# Editing a minibinder against a VapC family toxin

The target is a bacterial VapC family toxin of a type II toxin-antitoxin system.

Target sequence: MRILLDTHIVLWALADSPRLSARAREVLTDPANDCWVSSGSVWEIVIKVALGKHHLGFPLAQLEAAIAEAGFQSLDVTMRHALAVEYVKTPHADPFDRLLLAQCEVETLRLLTTDKSLSQLHVALAC

Starting binder sequence: MKKLSKEQIKYIRGSAKFLFEKAKRKLEKKGIELSEEGYYYLAWEMVKRIFLVDFSFEEFLELLK

A model of the two together, with the target as the first chain:
Amino acid sequence: MRILLDTHIVLWALADSPRLSARAREVLTDPANDCWVSSGSVWEIVIKVALGKHHLGFPLAQLEAAIAEAGFQSLDVTMRHALAVEYVKTPHADPFDRLLLAQCEVETLRLLTTDKSLSQLHVALAC
Amino acid sequence: MKKLSKEQIKYIRGSAKFLFEKAKRKLEKKGIELSEEGYYYLAWEMVKRIFLVDFSFEEFLELLK
């Protein structure tokens, strides 16, 4: 299955946080799944670290290496992805979530998320 | 061993556990089974690259206890 990771799922996986559900761990560690991290999520992490809202156990510059070592694929944000945000049906979701949903539609990915407002969407995998 | 903060140690432990499980499932799917120590050795190499730390395998195992 081709899966796009919600930003919090990325952070929790890299730290093996207890906030990562057993369902999410199963999805992330199943070798049949192809897991993707958006550069949009990387940008959100950079912002949150700069604001003092998140802490990494490693230098921020190592985030790409950590993603690669975890066996996740990187997904760039394209002009097509950015324009597709217009058609996202969840206007109350924050801009980062709306971008991830647009990328899921364009790239035919499922979004792994714990957000109850998103998990009811057809594109979402609830964990 | 260089002094590590409590926060760094927490992240090293978590990353090691996740990488251990992911490596094990990947190799088992290919019909390859390592010893528990063999999977920790793989995790140790990955952790060194992620965290930019230079500790021995023995020091790494002590951190996981």

All structures and binding outcomes here are computed predictions, and none comes from an assay.

## p.Glu21Tyr

Q: Glu21, in the binder's first helix, rests against target Thr29. What does tyrosine do in its place?

A: Predicted binding is essentially unchanged, so the starting design remains the best design so far. Tyrosine also rests against Thr29, and its ring apparently adds little.

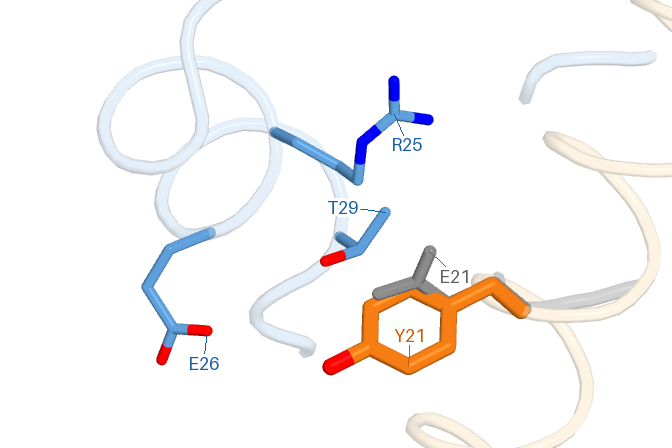
The p.Glu21Tyr edit, with the old side chain in gray, the new one in orange, and target Arg25, Glu26 and Thr29 in blue. Throughout, dashed lines are the polar contacts of just the one model drawn; some don't hold up in repeat predictions, and the text doesn't count them.

## p.Leu52Glu

Q: Leu52, in the loop after the binder's second helix, lies against target Gln62. How does glutamate fare here?

A: Predicted affinity falls, and leucine stays. The variant cannot be placed reliably on the target, but a charged group may be a poor substitute for nonpolar packing.

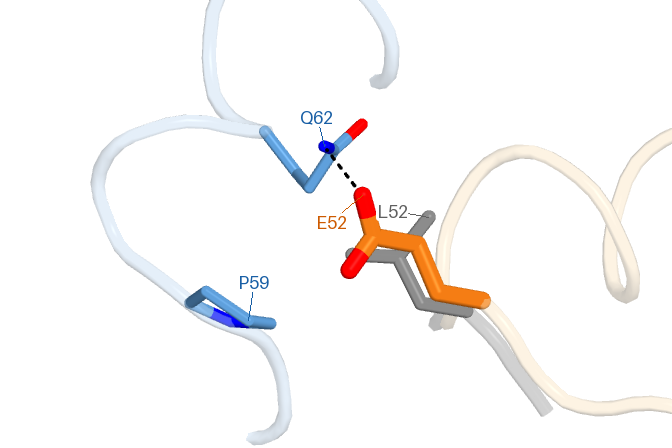
The p.Leu52Glu edit with target Pro59 and Gln62.

## p.Arg49Met

Q: Binder Arg49, in helix 2, forms a salt bridge with target Glu69 and hydrogen bonds through its backbone to target Gln62. What follows from methionine?

A: The predicted effect is negative, and the edit is dropped. No dependable bound structure emerges. Methionine is long but uncharged, so loss of the salt bridge is a likely cause.

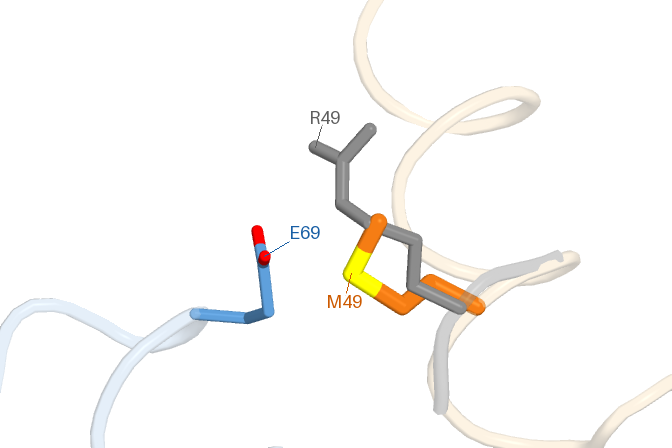
The p.Arg49Met edit with target Glu69.

## p.Leu52Pro

Q: What if binder Leu52, the loop residue touching target Gln62, becomes proline?

A: This variant is predicted to bind worse and is set aside. Its placement is uncertain. Proline may constrain the loop, though the similar result with glutamate suggests that leucine's own contact matters.

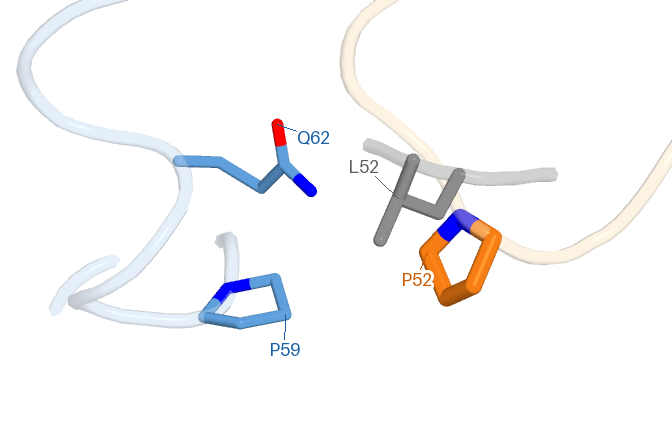
The p.Leu52Pro edit with target Pro59 and Gln62.

## p.Leu19Ile

Q: Binder Leu19, in helix 1, only grazes target Glu69 and Ala70. What happens with its isomer, isoleucine?

A: Predicted affinity falls sharply, so leucine stays. There is no trustworthy model of this complex, and the faint original contacts do not explain the loss. Branching next to the backbone may disturb the helix or its packing.

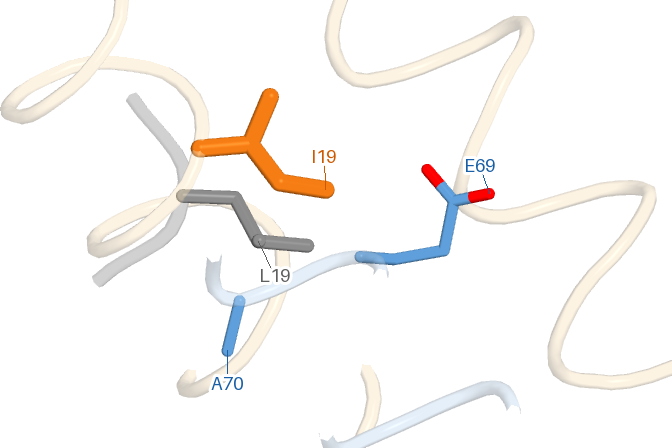
The p.Leu19Ile edit with target Glu69 and Ala70.

## p.Lys22Leu

Q: Binder Lys22, in helix 1, hydrogen bonds to the backbone of target Leu28 and lies against target Thr29, Ala70 and Gly71. How does leucine compare?

A: Leucine is predicted to destabilize the complex and is not kept. Its contacts are uncertain, but it lacks lysine's reach and amino group, which probably costs the hydrogen bond.

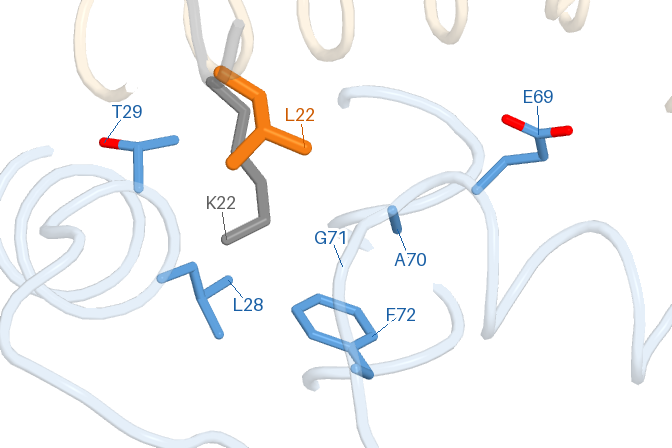
The p.Lys22Leu edit with target Leu28, Thr29 and Glu69 through Phe72.

## p.Glu7Gln + p.Arg25Val + p.Lys29Leu

Q: In binder helix 1, Glu7 brushes target His55 and Lys29 touches target Pro31. Binder Arg25 forms a salt bridge with target Glu26, hydrogen bonds to that residue's backbone and to Thr29, and lies along Thr29 through Pro31. What do glutamine at 7, valine at 25 and leucine at 29 do?

A: Together they are predicted to bind worse, and none is kept. No reliable arrangement is found. Losing arginine's polar network is a plausible cause, though no edit is isolated.

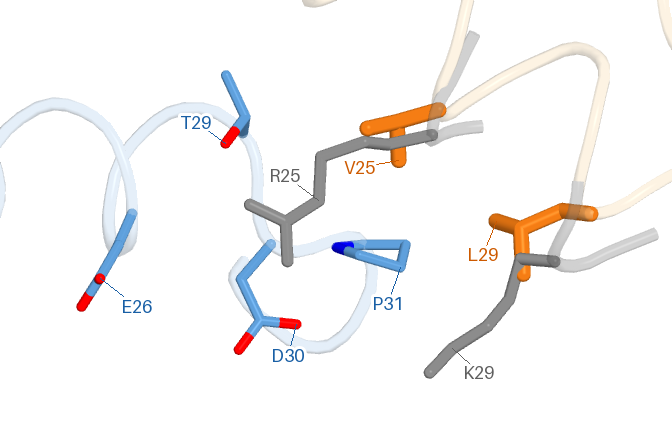
The p.Arg25Val + p.Lys29Leu edits with target Glu26, Thr29, Asp30 and Pro31.

## p.Glu7Val + p.Gly14Tyr + p.Arg25Lys

Q: In binder helix 1, Glu7 grazes target His55, Gly14 skims target Leu14 through Asp16, and Arg25 bonds to target Glu26 and Thr29. What if they become valine, tyrosine and lysine?

A: The predicted effect is strongly negative, and the variant is discarded. Its binding geometry is unresolved. Tyrosine may not fit where glycine sat, and lysine may not reproduce arginine's bonds, but the causes cannot be separated.

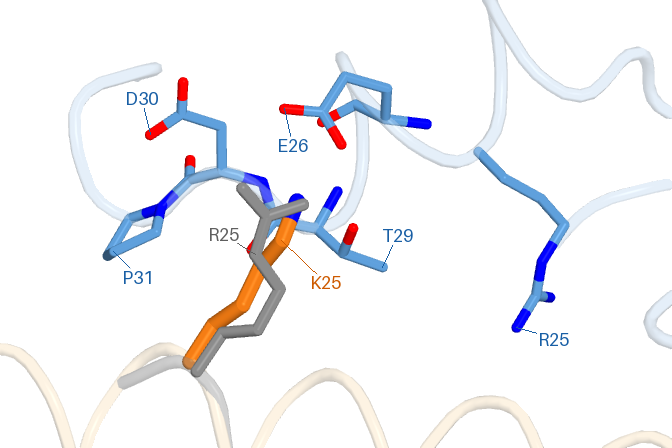
The p.Arg25Lys edit, overlaid on the earlier design's pose, with target Arg25, Glu26, Thr29, Asp30 and Pro31.

## p.Arg25Ala + p.Lys29Asn + p.Arg49Ser

Q: Binder Arg25 and Arg49 pair with target Glu26 and Glu69, while binder Lys29 touches target Pro31. How do three short, neutral replacements fare?

A: Predicted affinity falls, leaving the starting design in place. The new contacts cannot be assigned, but removing both salt bridges probably weakens attraction to these acidic target residues.

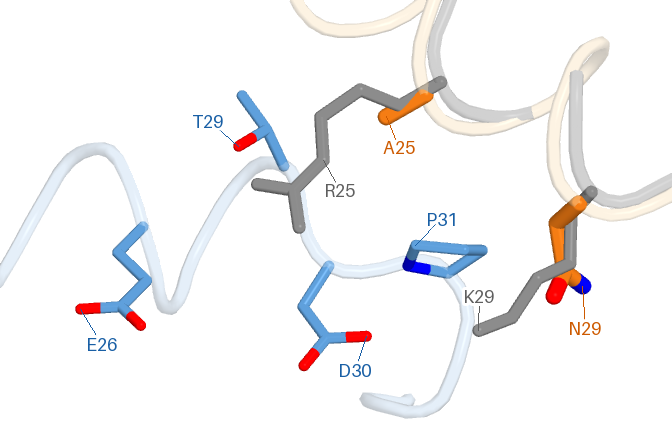
The p.Arg25Ala + p.Lys29Asn edits with target Glu26, Thr29, Asp30 and Pro31.

## p.Lys17Arg

Q: Binder Lys17, in helix 1, scarcely reaches target Asp16. What does arginine do there?

A: Predicted affinity rises, and this becomes the best design so far. Arg17 lies against Asp16, forms a salt bridge with it and hydrogen bonds to its backbone. Since the charge is unchanged, the gain likely comes from the reach and multiple donors of the guanidinium group.

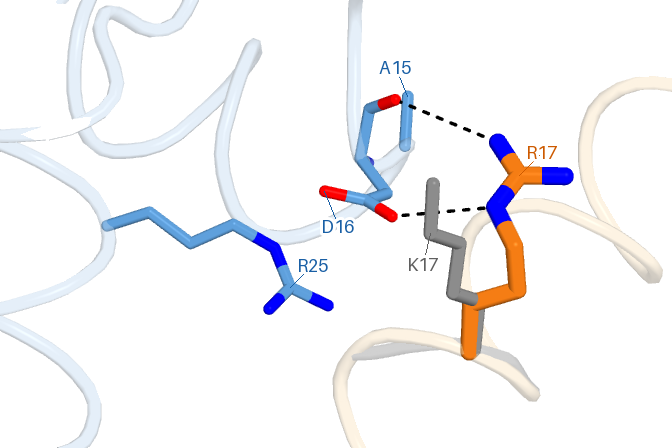
The p.Lys17Arg edit with target Ala15, Asp16 and Arg25.

## p.Ser15Asp

Q: Binder Ser15, in helix 1, hydrogen bonds to the backbone of target Leu14. What is the effect of aspartate?

A: It is predicted to destabilize the complex greatly, so serine stays. The variant has no well-defined placement. A carboxylate pressed near backbone carbonyls would plausibly be repelled and poorly solvated.

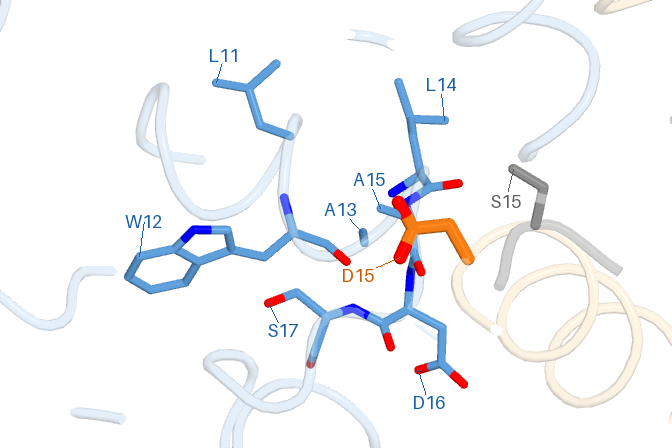
The p.Ser15Asp edit, overlaid on the earlier design's pose, with target Leu11 through Ser17.

## p.Lys29Tyr

Q: In the best design so far, Lys29 in helix 1 touches target Pro31 and hydrogen bonds to its backbone. How does tyrosine compare?

A: The variant is predicted to bind better, and Tyr29 is carried forward with Arg17. Tyrosine still touches Pro31 without the hydrogen bond, while binder Arg25 loses contact with target Asp30. Aromatic rings often sit favorably against proline, which may outweigh these losses.

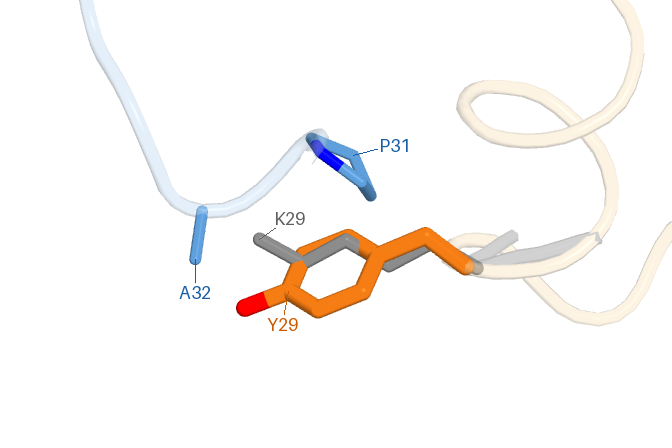
The p.Lys29Tyr edit with target Pro31 and Ala32.

## p.Lys30Glu + p.Leu42Val + p.Met46Lys

Q: Binder Lys30 in helix 1 and Leu42 in helix 2 make no consistent target contact, while Met46 in helix 2 rests against target Glu69. What do glutamate, valine and lysine bring?

A: The predicted effect is positive, and all three join the best design so far. Lys46 keeps the Glu69 contact, adding a salt bridge and a hydrogen bond to its backbone. Binder Ser15 loses its bond to target Leu14, and binder Lys22 its contact with target Thr29. The new charge pair may explain the gain, but it is not tested alone.

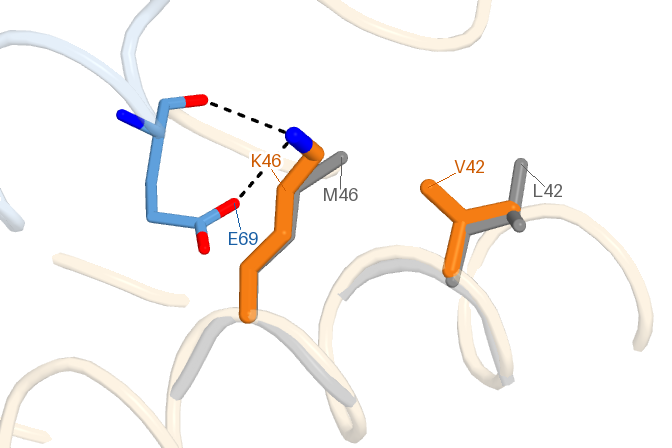
The p.Met46Lys + p.Leu42Val edits with target Glu69.

## p.Glu21Gln + p.Lys26Phe + p.Lys46Arg

Q: Binder Glu21 now forms a salt bridge with target Arg25 and touches target Thr29. Binder Lys26, also in helix 1, grazes target Pro31, and binder Lys46 pairs with target Glu69. What if they become glutamine, phenylalanine and arginine?

A: Predicted affinity falls steeply, and none is kept. Gln21 and Arg46 still touch their partners but lose the salt bridges, while Phe26 lies along target Thr29 through Pro31. Binder Leu19 leaves target Ala70, and binder Lys22 trades target Gly71 and Phe72 for a bond to the Ala70 backbone. The added contacts apparently cannot offset the losses, though no single edit can be blamed.

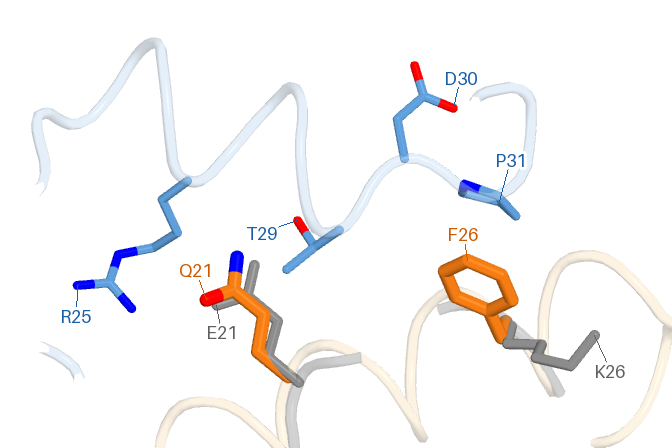
The p.Glu21Gln + p.Lys26Phe edits with target Arg25, Thr29, Asp30 and Pro31.

## p.Ile50Gln

Q: Binder Ile50, in helix 2, nestles against target Phe58, Ala66 and Glu69. How does glutamine fare?

A: The variant is predicted to bind far worse, so isoleucine stays. Glutamine still touches Phe58 and Ala66 but no longer Glu69. Its polar amide probably suits this largely nonpolar patch poorly.

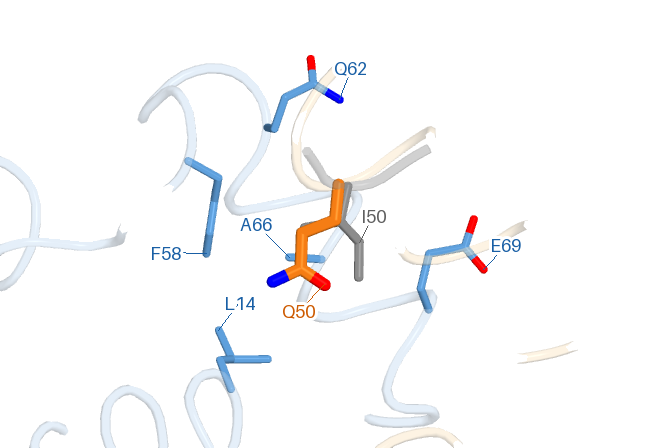
The p.Ile50Gln edit with target Leu14, Phe58, Gln62, Ala66 and Glu69.

## p.Lys2Leu + p.Lys10Glu + p.Tyr11Asp

Q: Binder Lys2, in the opening loop, and Lys10, in helix 1, have no lasting target contact. Neighboring Tyr11 lies against target Ala15, Leu56 and Gly57. What do leucine, glutamate and aspartate do?

A: The predicted effect is roughly neutral, and the edits are not adopted. Asp11 hydrogen bonds to target His55 and touches it and Gly57. Binder Glu7 also reaches His55, while binder Lys22 exchanges target Gly71 and Phe72 for Thr29 and a bond to the Ala70 backbone. The new contacts may balance the lost aromatic packing.

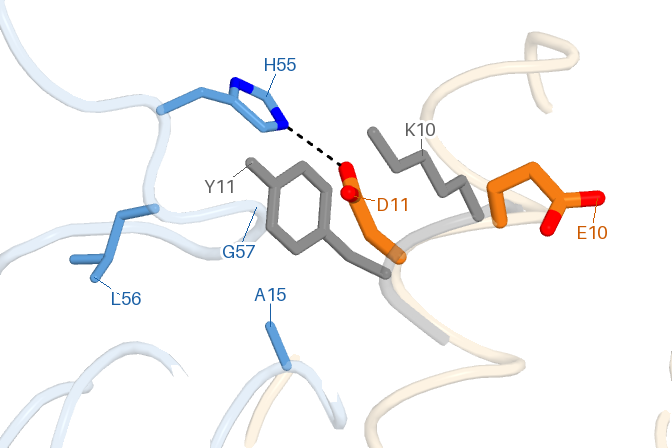
The p.Tyr11Asp + p.Lys10Glu edits with target Ala15, His55, Leu56 and Gly57.

## p.Lys10Glu + p.Tyr11Asp + p.Phe60Tyr

Q: Binder Phe60, in helix 3, lacks a regular target contact, as does Lys10, while Tyr11 touches target Ala15, Leu56 and Gly57. What if tyrosine at 60 accompanies the same two acidic edits?

A: Predicted affinity holds about level, and the best design so far is unchanged. Asp11 again bonds to target His55 and touches Gly57. Binder Glu7 meets His55, and binder Lys22 loses its bond to target Leu28. Position 11 seems to allow either kind of contact, at least alongside Glu10.

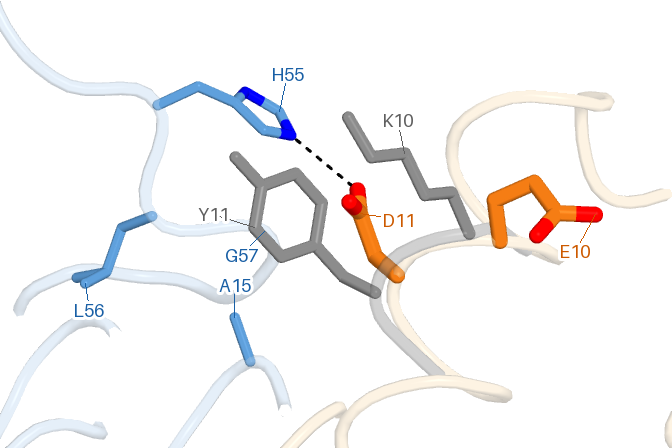
This variant's p.Tyr11Asp + p.Lys10Glu edits with target Ala15, His55, Leu56 and Gly57.

## p.Arg25His + p.Tyr29Glu + p.Ile50Gln

Q: Binder Arg25 bonds to target Glu26 and Thr29, Tyr29 rests against target Pro31, and Ile50 meets target Phe58, Ala66 and Glu69. What follows from histidine, glutamate and glutamine?

A: They are predicted to destabilize the complex severely and are dropped. No reliable bound structure results. Since p.Ile50Gln alone causes a large predicted loss, it could account for this one, leaving the other edits' effects unknown.

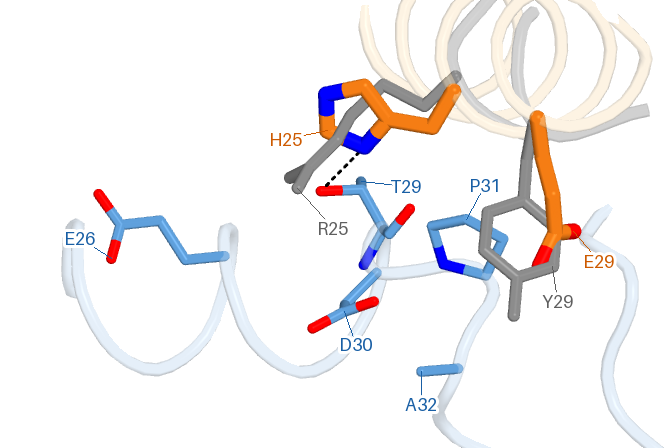
The p.Arg25His + p.Tyr29Glu edits with target Glu26 and Thr29 through Ala32.

## The final design

The best design overall carries p.Lys17Arg + p.Lys29Tyr + p.Lys30Glu + p.Leu42Val + p.Met46Lys. It is predicted to bind far better than the starting design, with a confidently modelled interface.

Final binder sequence: MKKLSKEQIKYIRGSARFLFEKAKRKLEYEGIELSEEGYYYVAWEKVKRIFLVDFSFEEFLELLK

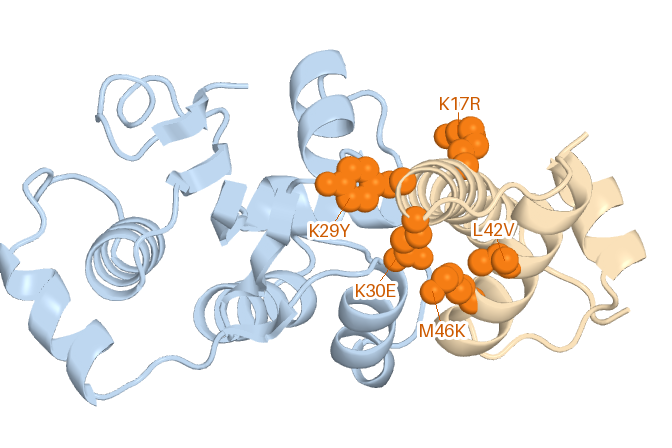
The whole final complex, with the target in pale blue, the binder in pale orange, and side chains that differ from the start as orange spheres.

## What this target wants from a binder

The predictions favor long, positive binder side chains facing the target's acids: Arg17 at Asp16, Arg25 at Glu26, and Lys46 and Arg49 at Glu69. Single edits support Arg17 and Arg49, whereas the evidence for Arg25 and Lys46 comes from combinations. Binder Lys22, which bonds to the target's backbone, is preferred over leucine.

They also favor nonpolar or aromatic packing, with binder Ile50 against target Phe58 and Ala66, Tyr29 against target Pro31, and Leu52 against target Gln62. Binder Phe18 and Phe51 sit in the modelled interface too, but are never varied. Binder positions 11 and 21 allow some change.

The predictions argue against aspartate at binder position 15, isoleucine at 19, glutamine at 50, glutamate or proline at 52, and neutral replacements for the arginines that face the target's acids.